Substitutions in an antibody Fv against the copper chaperone PCu(A)C

An arginine sits in a loop of the Shewanella copper chaperone PCu(A)C, just beyond a pair of prolines, where it meets both chains of an antibody Fv. A second target loop, carrying an aspartate and a glutamine, and parts of several strands complete the site. Every structure here, and every gain, loss or tie, is a computational estimate rather than a measurement.

Target sequence: MIFNLKQLLKPALLLALLNTSGVIAGELMVHDAWVRAMPPNARAVPVYLSVHNGSEKDIALTAIETPMGRIELHQSIQQGEMMKMQRVERIEVAAHTMVKLAPMGYHGMLLDMQAPPAAGEKVALTLHFDNGETARIDAPVIAGQGEMMASGHEHHH

Starting Fv: VH: EVQLVESGGGLVQPGRSLRLSCTASGFTFSDYNMSWVRQAPGKGLEWVAEINSPKDIPHTEYAESVKGRFTISRDDSKSIVYLQMNSLRTEDTALYYCTRIGYEKIPSLKLNALAMDVWGKGTTVTVSS VL: DIQMTQSPSSVSASVGDRVTITCRASQSVNKSLNWYQQKPGKAPKLLIYAASILQSGVPSRFSGSGSGTDFTLTISSLQPEDFASYFCQQSKSFPSTFGGGTKVEME

Backbone model:
């Protein structure tokens, strides 16, 4: 039997140890990252994630980088009966708050890629904040509204 | 037969508006991204605006020279792409082409190729005092 | 923005000549480079996409090569119907930019 009970417990234990130690680099956490799978002709691909600011100071997300292309920050705004996407330069994350980049709200827009990433692939993301901090996370590529399936871990120092 | 037919051009004064239409036929319109490209008299080609297929998320892009003044939109039930042109300037004078953005997966290059594989004949916009 | 520099701006040639047109991108576009032909009074027509793949119906005397920043369109033996303007275009990044064009005209 190749199934190992220790392997099932290690991911949960690692999460518990990280949480109990309280040593997430500073108070910034990025999680639940995912990229929407798009048709092959797509030139724009949505990027979603959550940013939690556990610190005493307001911060802003100013950029998301990836080797796959260029990411702009956007906000979906309801304008009458139409949804309109508007580029923004920054996404404010107040002290002790969380901001969710999700469908129908703030999101990243991946542009300038050779091909849209396919479902089952991962997209490496590096987030930049106005206080000079960065965070890295791998975002799975998922069809539809798979935010709940895209729980991720990040390591911020 | 795959065709794109532009209409709505004309002579207008600076500061006025025009709406261009492009009627598509002979293909499944909703599968394609669409664009507008213009050519000033005796000049080269300039990409103006692009709109995603409705099978993608809503997304539009604009040349810097027209951003904030022009709006691209589409009506897939009628197979029409539009260009609303507001606050027209003399430098907007051009022949405006509607284009279809063709695509092909090329796995050996890790590339989804995109190219303007169908063009209309264009409609002329003249902005003059 | 990615600027596309095309050279020469014009070339005088005779039927049967080999014609080479170059296109340089200010940043890498990998293979996301297209070529269009435009005859006087006509709309542009796609010739080549993905740097080197001929569009259906394009004669085999046309060829494209290159990757990254440097690209070439070659007409191996110029025909009377090939006197036209030629434009490169990158399709990697918005805004999709064209080269300035090359007019191929009869000597």
């Amino acid at each position: 039997m190749i199934f190992n009970l220790k392997q099932l417990l290690k991911p949960a234990l690692l999460l518990a140890l990280l949480n109990t130690s309280g040593v997430i680099a500073g108070e910034l956490m990025v999680h639940d990252a995912w990229v929407r799978a798009m048709p092959p002709n797509a030139r724009a691909v949505p990027v979603y994630l959550s940013v939690h600011n556990g610190s005493e100071k307001d911060i802003a997300l100013t950029a998301i980088e990836t080797p796959m292309g260029r990411i702009e920050l956007h906000q979906s705004i309801q304008q009458g009966e139409m949804m309109k996407m508007q580029r923004v330069e920054r996404i404010e994350v107040a002290a002790h708050t969380m901001v969710k980049l999700a469908p129908m709200g703030y999101h990243g827009m991946l542009l300038d890629m050779q091909a849209p990433p396919a479902a089952g692939e991962k997209v490496a993301l590096t987030l930049h904040f106005d206080n000079g901090e960065t965070a890295r996370i791998d975002a799975p590529v998922i069809a539809g509204q798979g935010e709940m399936m895209a729980s991720g871990h990040e390591h911020h120092h | 037969e795959v065709q794109l037919v532009e209409s709505g051009g004309g002579l207008v004064q600076p500061g006025r508006s025009l709406r261009l239409s492009c009627t598509a036929s002979g293909f499944t319109f909703s599968d394609y991204n669409m664009s507008w490209v213009r050519q000033a008299p005796g000049k080269g080609l300039e990409w103006v605006a692009e709109i995603n297929s409705p099978k993608d998320i809503p997304h539009t892009e604009y040349a810097e020279s027209v951003k904030g003044r022009f709006t691209i939109s589409r009506d897939d039930s009628k197979s029409i792409v539009y260009l609303q042109m507001n606050s027209l300037r003399t430098e907007d004078t051009a022949l405006y082409y509607c284009t279809r953005i063709g695509y092909e997966k090329i796995p050996s290059l890790k590339l989804n190729a995109l190219a303007m594989d169908v063009w209309g004949k264009g409609t002329t916009v003249t902005v003059s005092s | 923005d990615i600027q596309m520099t095309q050279s020469p701006s014009s070339v005088s040639a005779s039927v049967g000549d080999r014609v080479t047109i170059t296109c340089r991108a200010s940043q890498s576009v990998n293979k996301s480079l297209n070529w269009y032909q435009q005859k006087p009074g006509k709309a542009p027509k796609l010739l080549i996409y993905a740097a080197s793949i001929l569009q259906s119906g394009v004669p085999s005397r046309f060829s494209g090569s290159g990757s990254g920043t440097d690209f070439t369109l070659t007409i191996s033996s110029l025909q009377p119907e090939d006197f036209a303007s030629y434009f490169c275009q990158q399709s990697k990044s918005f805004p999709s930019t064209f080269g300035g064009g090359t007019k191929v005209e009869m000597e």

Numbering runs sequentially along each chain, without an antibody numbering scheme. Binder residues are labelled VH or VL, and unlabelled residues belong to the target. Each candidate makes one substitution in the parent sequence, the best design up to that point.

We begin with VL S96D in CDR-L3, where the serine only grazes Arg43. With S96D in place, predicted binding rises, and this candidate becomes the parent sequence. The aspartate forms a salt bridge with Arg43. Pairing with the arginine's positive charge probably outweighs the two hydrogen bonds lost elsewhere, to Asn41 and Asp112.

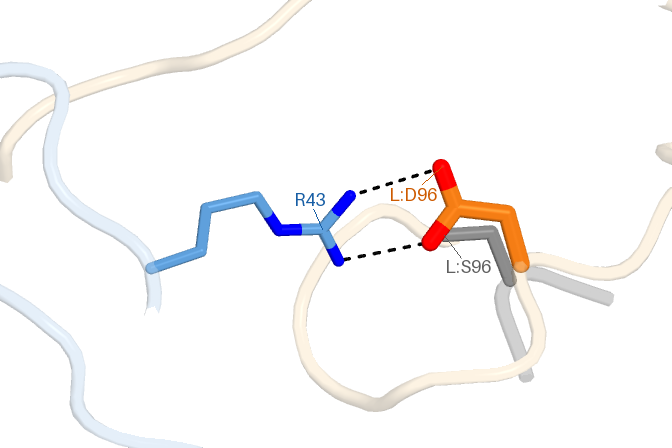
VL S96D beside Arg43, with the old side chain gray, the new one orange and the target residue blue. These views use one predicted model apiece and draw its polar contacts as dashes; only those that persist from model to model count as bonds in the text.

VH K105M replaces a CDR-H3 lysine that rests against Pro40. This variant's modelled engagement with the target fades sharply, so the lysine stays. Methionine still touches Pro40 and also reaches Ala115, which leaves the loss unexplained by contacts. The lysine's charge or its preference for solvent may matter to the loop.

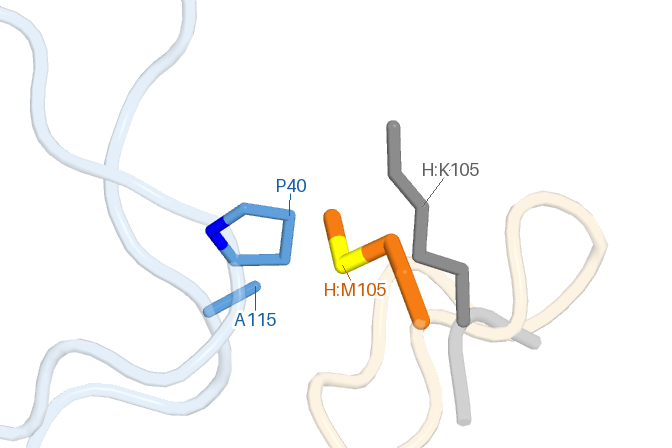
VH K105M with Pro40 and Ala115.

VL K92L changes a CDR-L3 lysine that brushes Arg43 and Asp112. In this variant the predicted interaction is strengthened, and the substitution is carried forward. Leucine settles against Asp112. A compact side chain may fit better here, and removing a positive charge near Arg43 could also help.

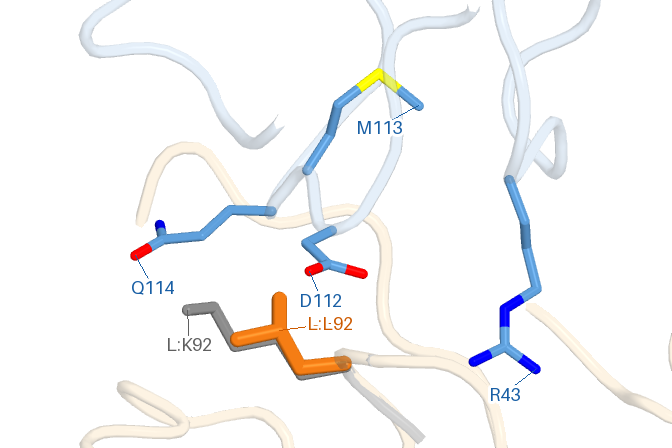
VL K92L with Arg43, Asp112, Met113 and Gln114.

VH L111Q puts an amide where a CDR-H3 leucine lies against Gln114. In terms of predicted binding, it is a step backward from the parent sequence. The contact persists, but Gln114 loses hydrogen bonds to VL Asn30 and the VH Lys110 backbone. Leucine may help position Gln114 for those partners.

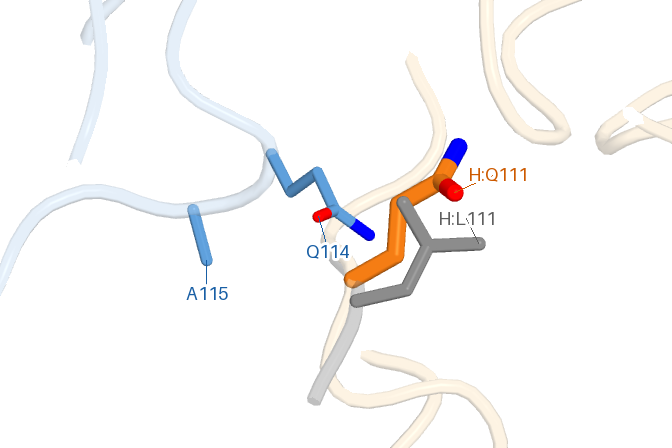
VH L111Q with Gln114 and Ala115.

VH E50D shortens the CDR-H2 glutamate that forms another salt bridge with Arg43. The change is predicted to hurt binding and is dropped. Aspartate keeps the bridge, so charge alone is not enough. Glutamate's extra methylene probably allows better geometry.

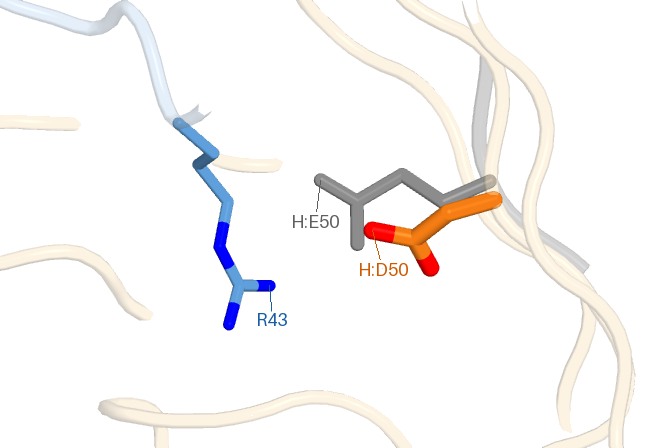
VH E50D beside Arg43.

VL D96Q exchanges the aspartate paired with Arg43 for a neutral amide. Set against the parent sequence, the variant is expected to bind more weakly. A hydrogen bond replaces the salt bridge, suggesting that polarity cannot stand in for negative charge at this position.

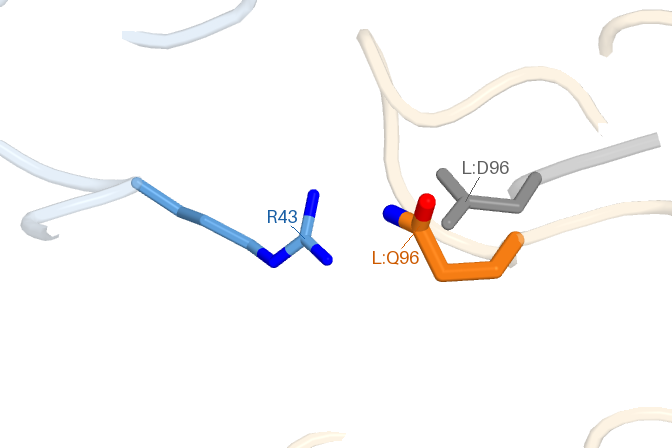
VL D96Q beside Arg43.

VH D31N alters a CDR-H1 residue whose backbone hydrogen-bonds to Asn41. With D31N in place, computed binding stays about level, and the parent sequence is kept. Asparagine makes the same bond. Because that contact uses the main chain, the side-chain charge probably matters little.

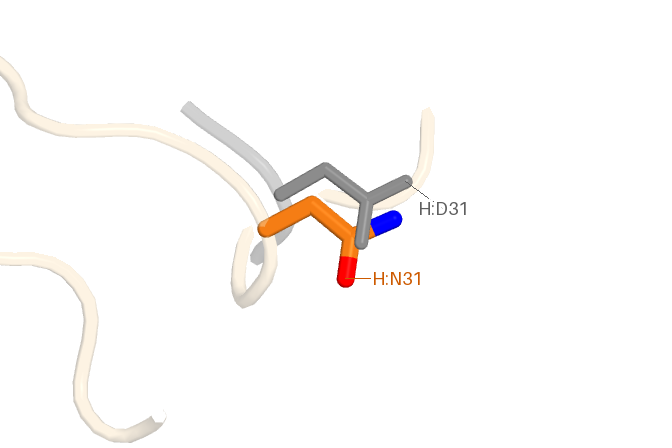
Close-up of VH D31N.

VL F94Q removes a CDR-L3 aromatic ring that leans on Arg43. The variant's predicted engagement remains roughly steady, and it is not adopted. Glutamine also lies against the arginine, although the backbone hydrogen bond from VL Ser91 is lost. Apparently this contact does not require a ring.

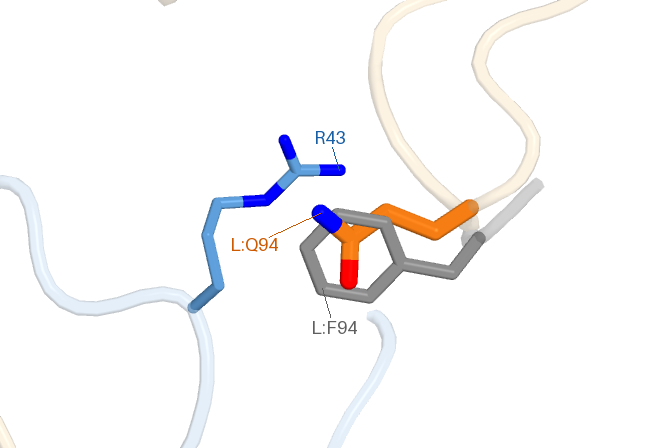
VL F94Q beside Arg43.

VL S93H replaces a CDR-L3 serine that hydrogen-bonds to Asp112. In this variant the modelled interaction is essentially preserved, leaving the parent sequence unchanged. Histidine touches Asp112 without that bond, while VH Asn33 gains one to the Asn41 backbone and several packing contacts shift. These changes may cancel.

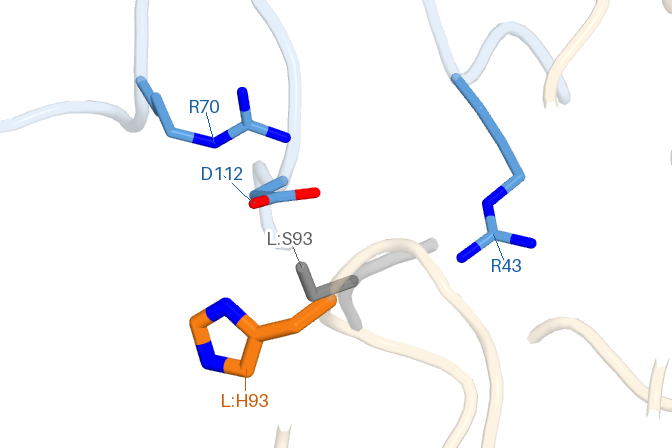
VL S93H with Arg43, Arg70 and Asp112.

VH Y103R swaps out a CDR-H3 tyrosine that sits against Asn41. For predicted binding, this is a large step backward. Arginine still meets Asn41, and contacts elsewhere are both gained and lost, so the cause is unclear. A flat ring may suit this loop better than a flexible, charged side chain that is costly to shield from water.

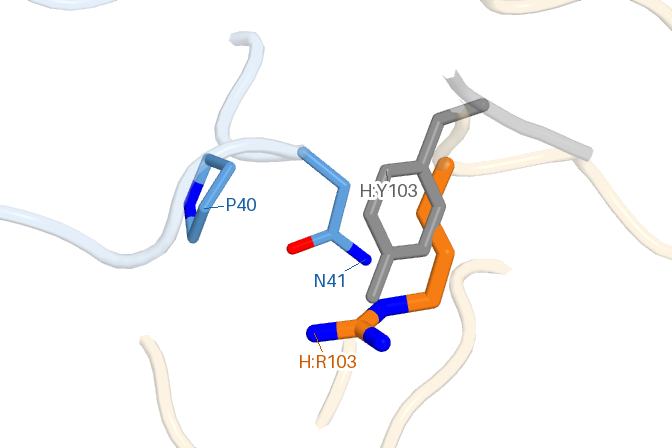
VH Y103R with Pro40 and Asn41.

VL S91Y enlarges a CDR-L3 residue that hydrogen-bonds to Arg43 through its own backbone. The change is about neutral for computed binding and is not kept. The bond survives and the ring finds no new target contact, which probably explains the indifference.

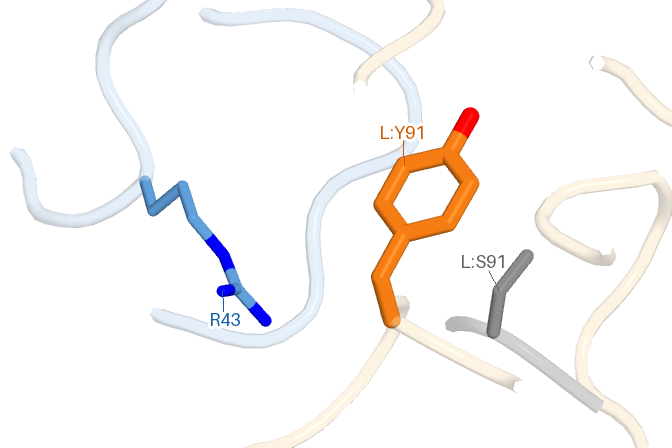
VL S91Y beside Arg43.

VL N30K changes a CDR-L1 asparagine that both touches Gln114 and hydrogen-bonds to it. The variant and the parent sequence are predicted to bind about equally, so asparagine stays. Lysine keeps the contact but loses the bond. A new one between the VH Leu109 backbone and Gln114 may compensate.

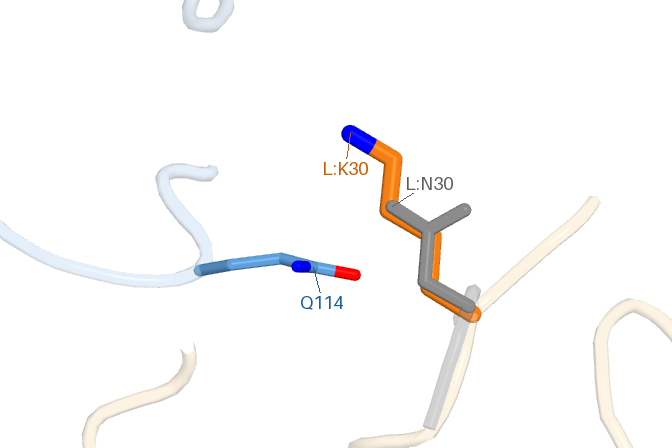
VL N30K beside Gln114.

VL L92W puts tryptophan in place of the leucine resting on Asp112. With L92W in place, predicted binding falls. The indole spreads across Asp112, Met113 and Gln114, while VL Asn30 loses its hydrogen bond to Gln114. The bulk may disturb its neighbours: touching more of the target need not mean fitting it better.

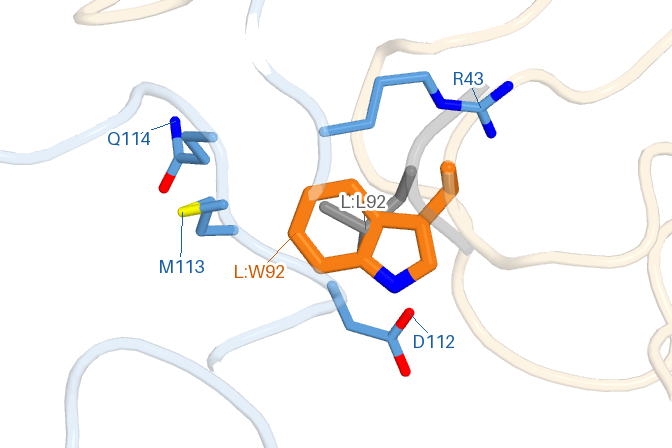
VL L92W with Arg43, Asp112, Met113 and Gln114.

VL F94D introduces an acid where phenylalanine lies against Arg43. This variant's computed engagement fades steeply, even though the aspartate forms a salt bridge with the arginine. Since glutamine is tolerated here, the charge or shorter reach is a likelier cause than loss of the ring. Arg43 already pairs with VH Glu50 and VL Asp96, so another carboxylate may add more repulsion than attraction.

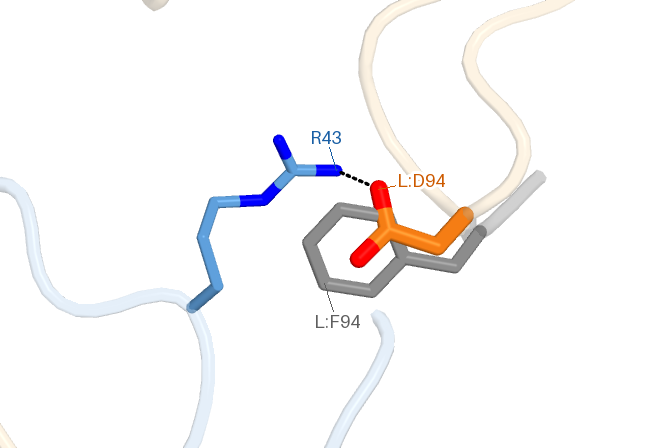
VL F94D beside Arg43.

VL D96T replaces the aspartate that bridges to Arg43 with a small, branched alcohol. In this variant the predicted interaction is greatly weakened. Threonine offers the arginine only a hydrogen bond. Serine, glutamine and threonine all trail aspartate here, which points to charge as the useful feature.

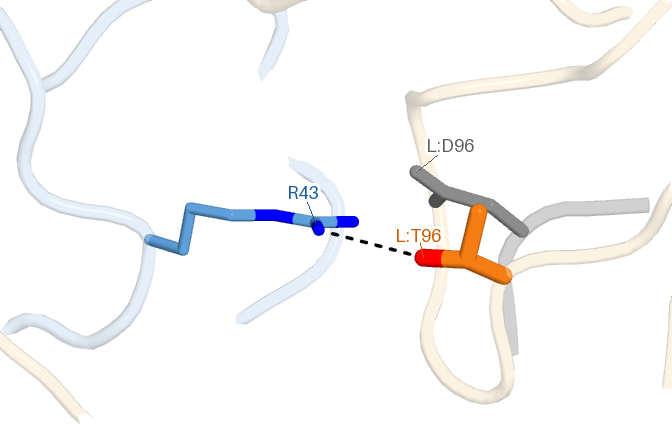
VL D96T beside Arg43.

VH N112Y alters a CDR-H3 asparagine that spans both target loops. It hydrogen-bonds to the Pro40 backbone, nestles against Pro40, Ala115 and Pro116, and shares a main-chain hydrogen bond with Gln114. In terms of modelled binding, the substitution is a step back from the parent sequence. Tyrosine keeps these contacts except the bond to Pro40, while VH Lys105 loses touch with Pro40 and VH Lys110 loses its bond to Gln114. The small amide probably supplies a hydrogen bond without crowding the loop.

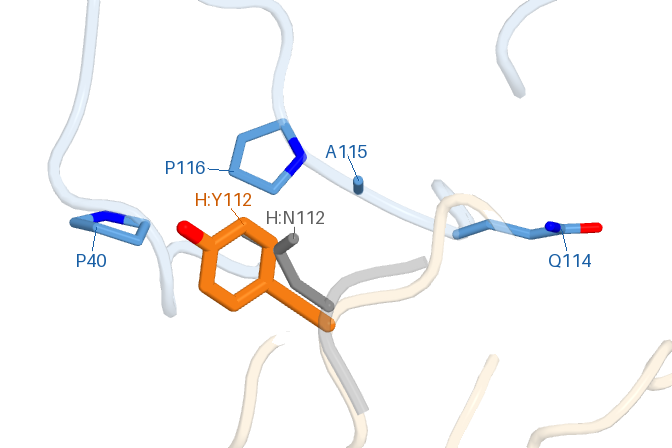
VH N112Y with Pro40, Gln114, Ala115 and Pro116.

VH P54F replaces a CDR-H2 proline that has no consistent contact with the target. The change helps predicted binding and is kept. Phenylalanine lies across Arg36, Met38 and Pro39, although VH Ile57 and VH Asn112 give up some packing. Methionine, proline and the aliphatic stem of arginine offer a largely nonpolar surface, and covering it is the likely gain.

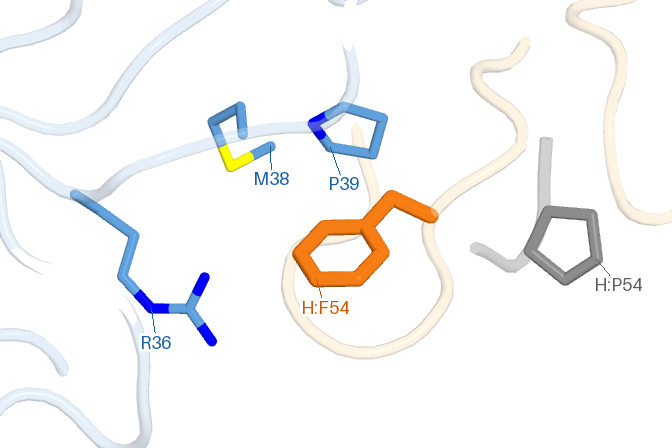
VH P54F with Arg36, Met38 and Pro39.

The best design of the series combines VL S96D, VL K92L and VH P54F. It ranks far above the starting Fv in predicted binding, and its interface is modelled with confidence.

Final Fv: VH: EVQLVESGGGLVQPGRSLRLSCTASGFTFSDYNMSWVRQAPGKGLEWVAEINSFKDIPHTEYAESVKGRFTISRDDSKSIVYLQMNSLRTEDTALYYCTRIGYEKIPSLKLNALAMDVWGKGTTVTVSS VL: DIQMTQSPSSVSASVGDRVTITCRASQSVNKSLNWYQQKPGKAPKLLIYAASILQSGVPSRFSGSGSGTDFTLTISSLQPEDFASYFCQQSLSFPDTFGGGTKVEME

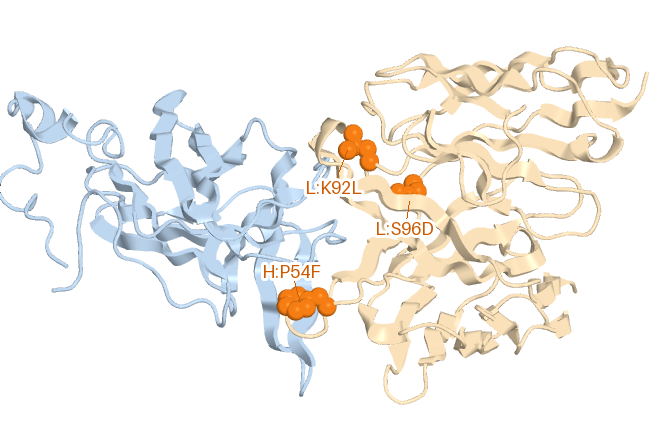
The whole final complex, with the target pale blue, the binder pale orange and the side chains that differ from the start as orange spheres.

The predictions favor a binder that meets Arg43 with two well-placed acids, glutamate at VH 50 and aspartate at VL 96, alongside an uncharged residue at VL 94. They also favor phenylalanine at VH 54 over the Met38 patch and a medium-sized leucine at VL 92 against Asp112. In CDR-H3, they prefer to keep the ring of VH Tyr103 against Asn41, VH Lys105 against Pro40, the nonpolar VH Leu111 against Gln114, and the small amide of VH Asn112 between the two target loops.

VH 31 and VL 30, 91 and 93 each tolerate the one alternative tried, without predicted benefit. The predictions argue against shortening VH Glu50, neutralizing VL Asp96, and placing bulky rings at VL 92 or VH 112. The heaviest predicted penalties come from threonine at VL 96, an extra acid at VL 94, arginine at VH 103 and methionine at VH 105.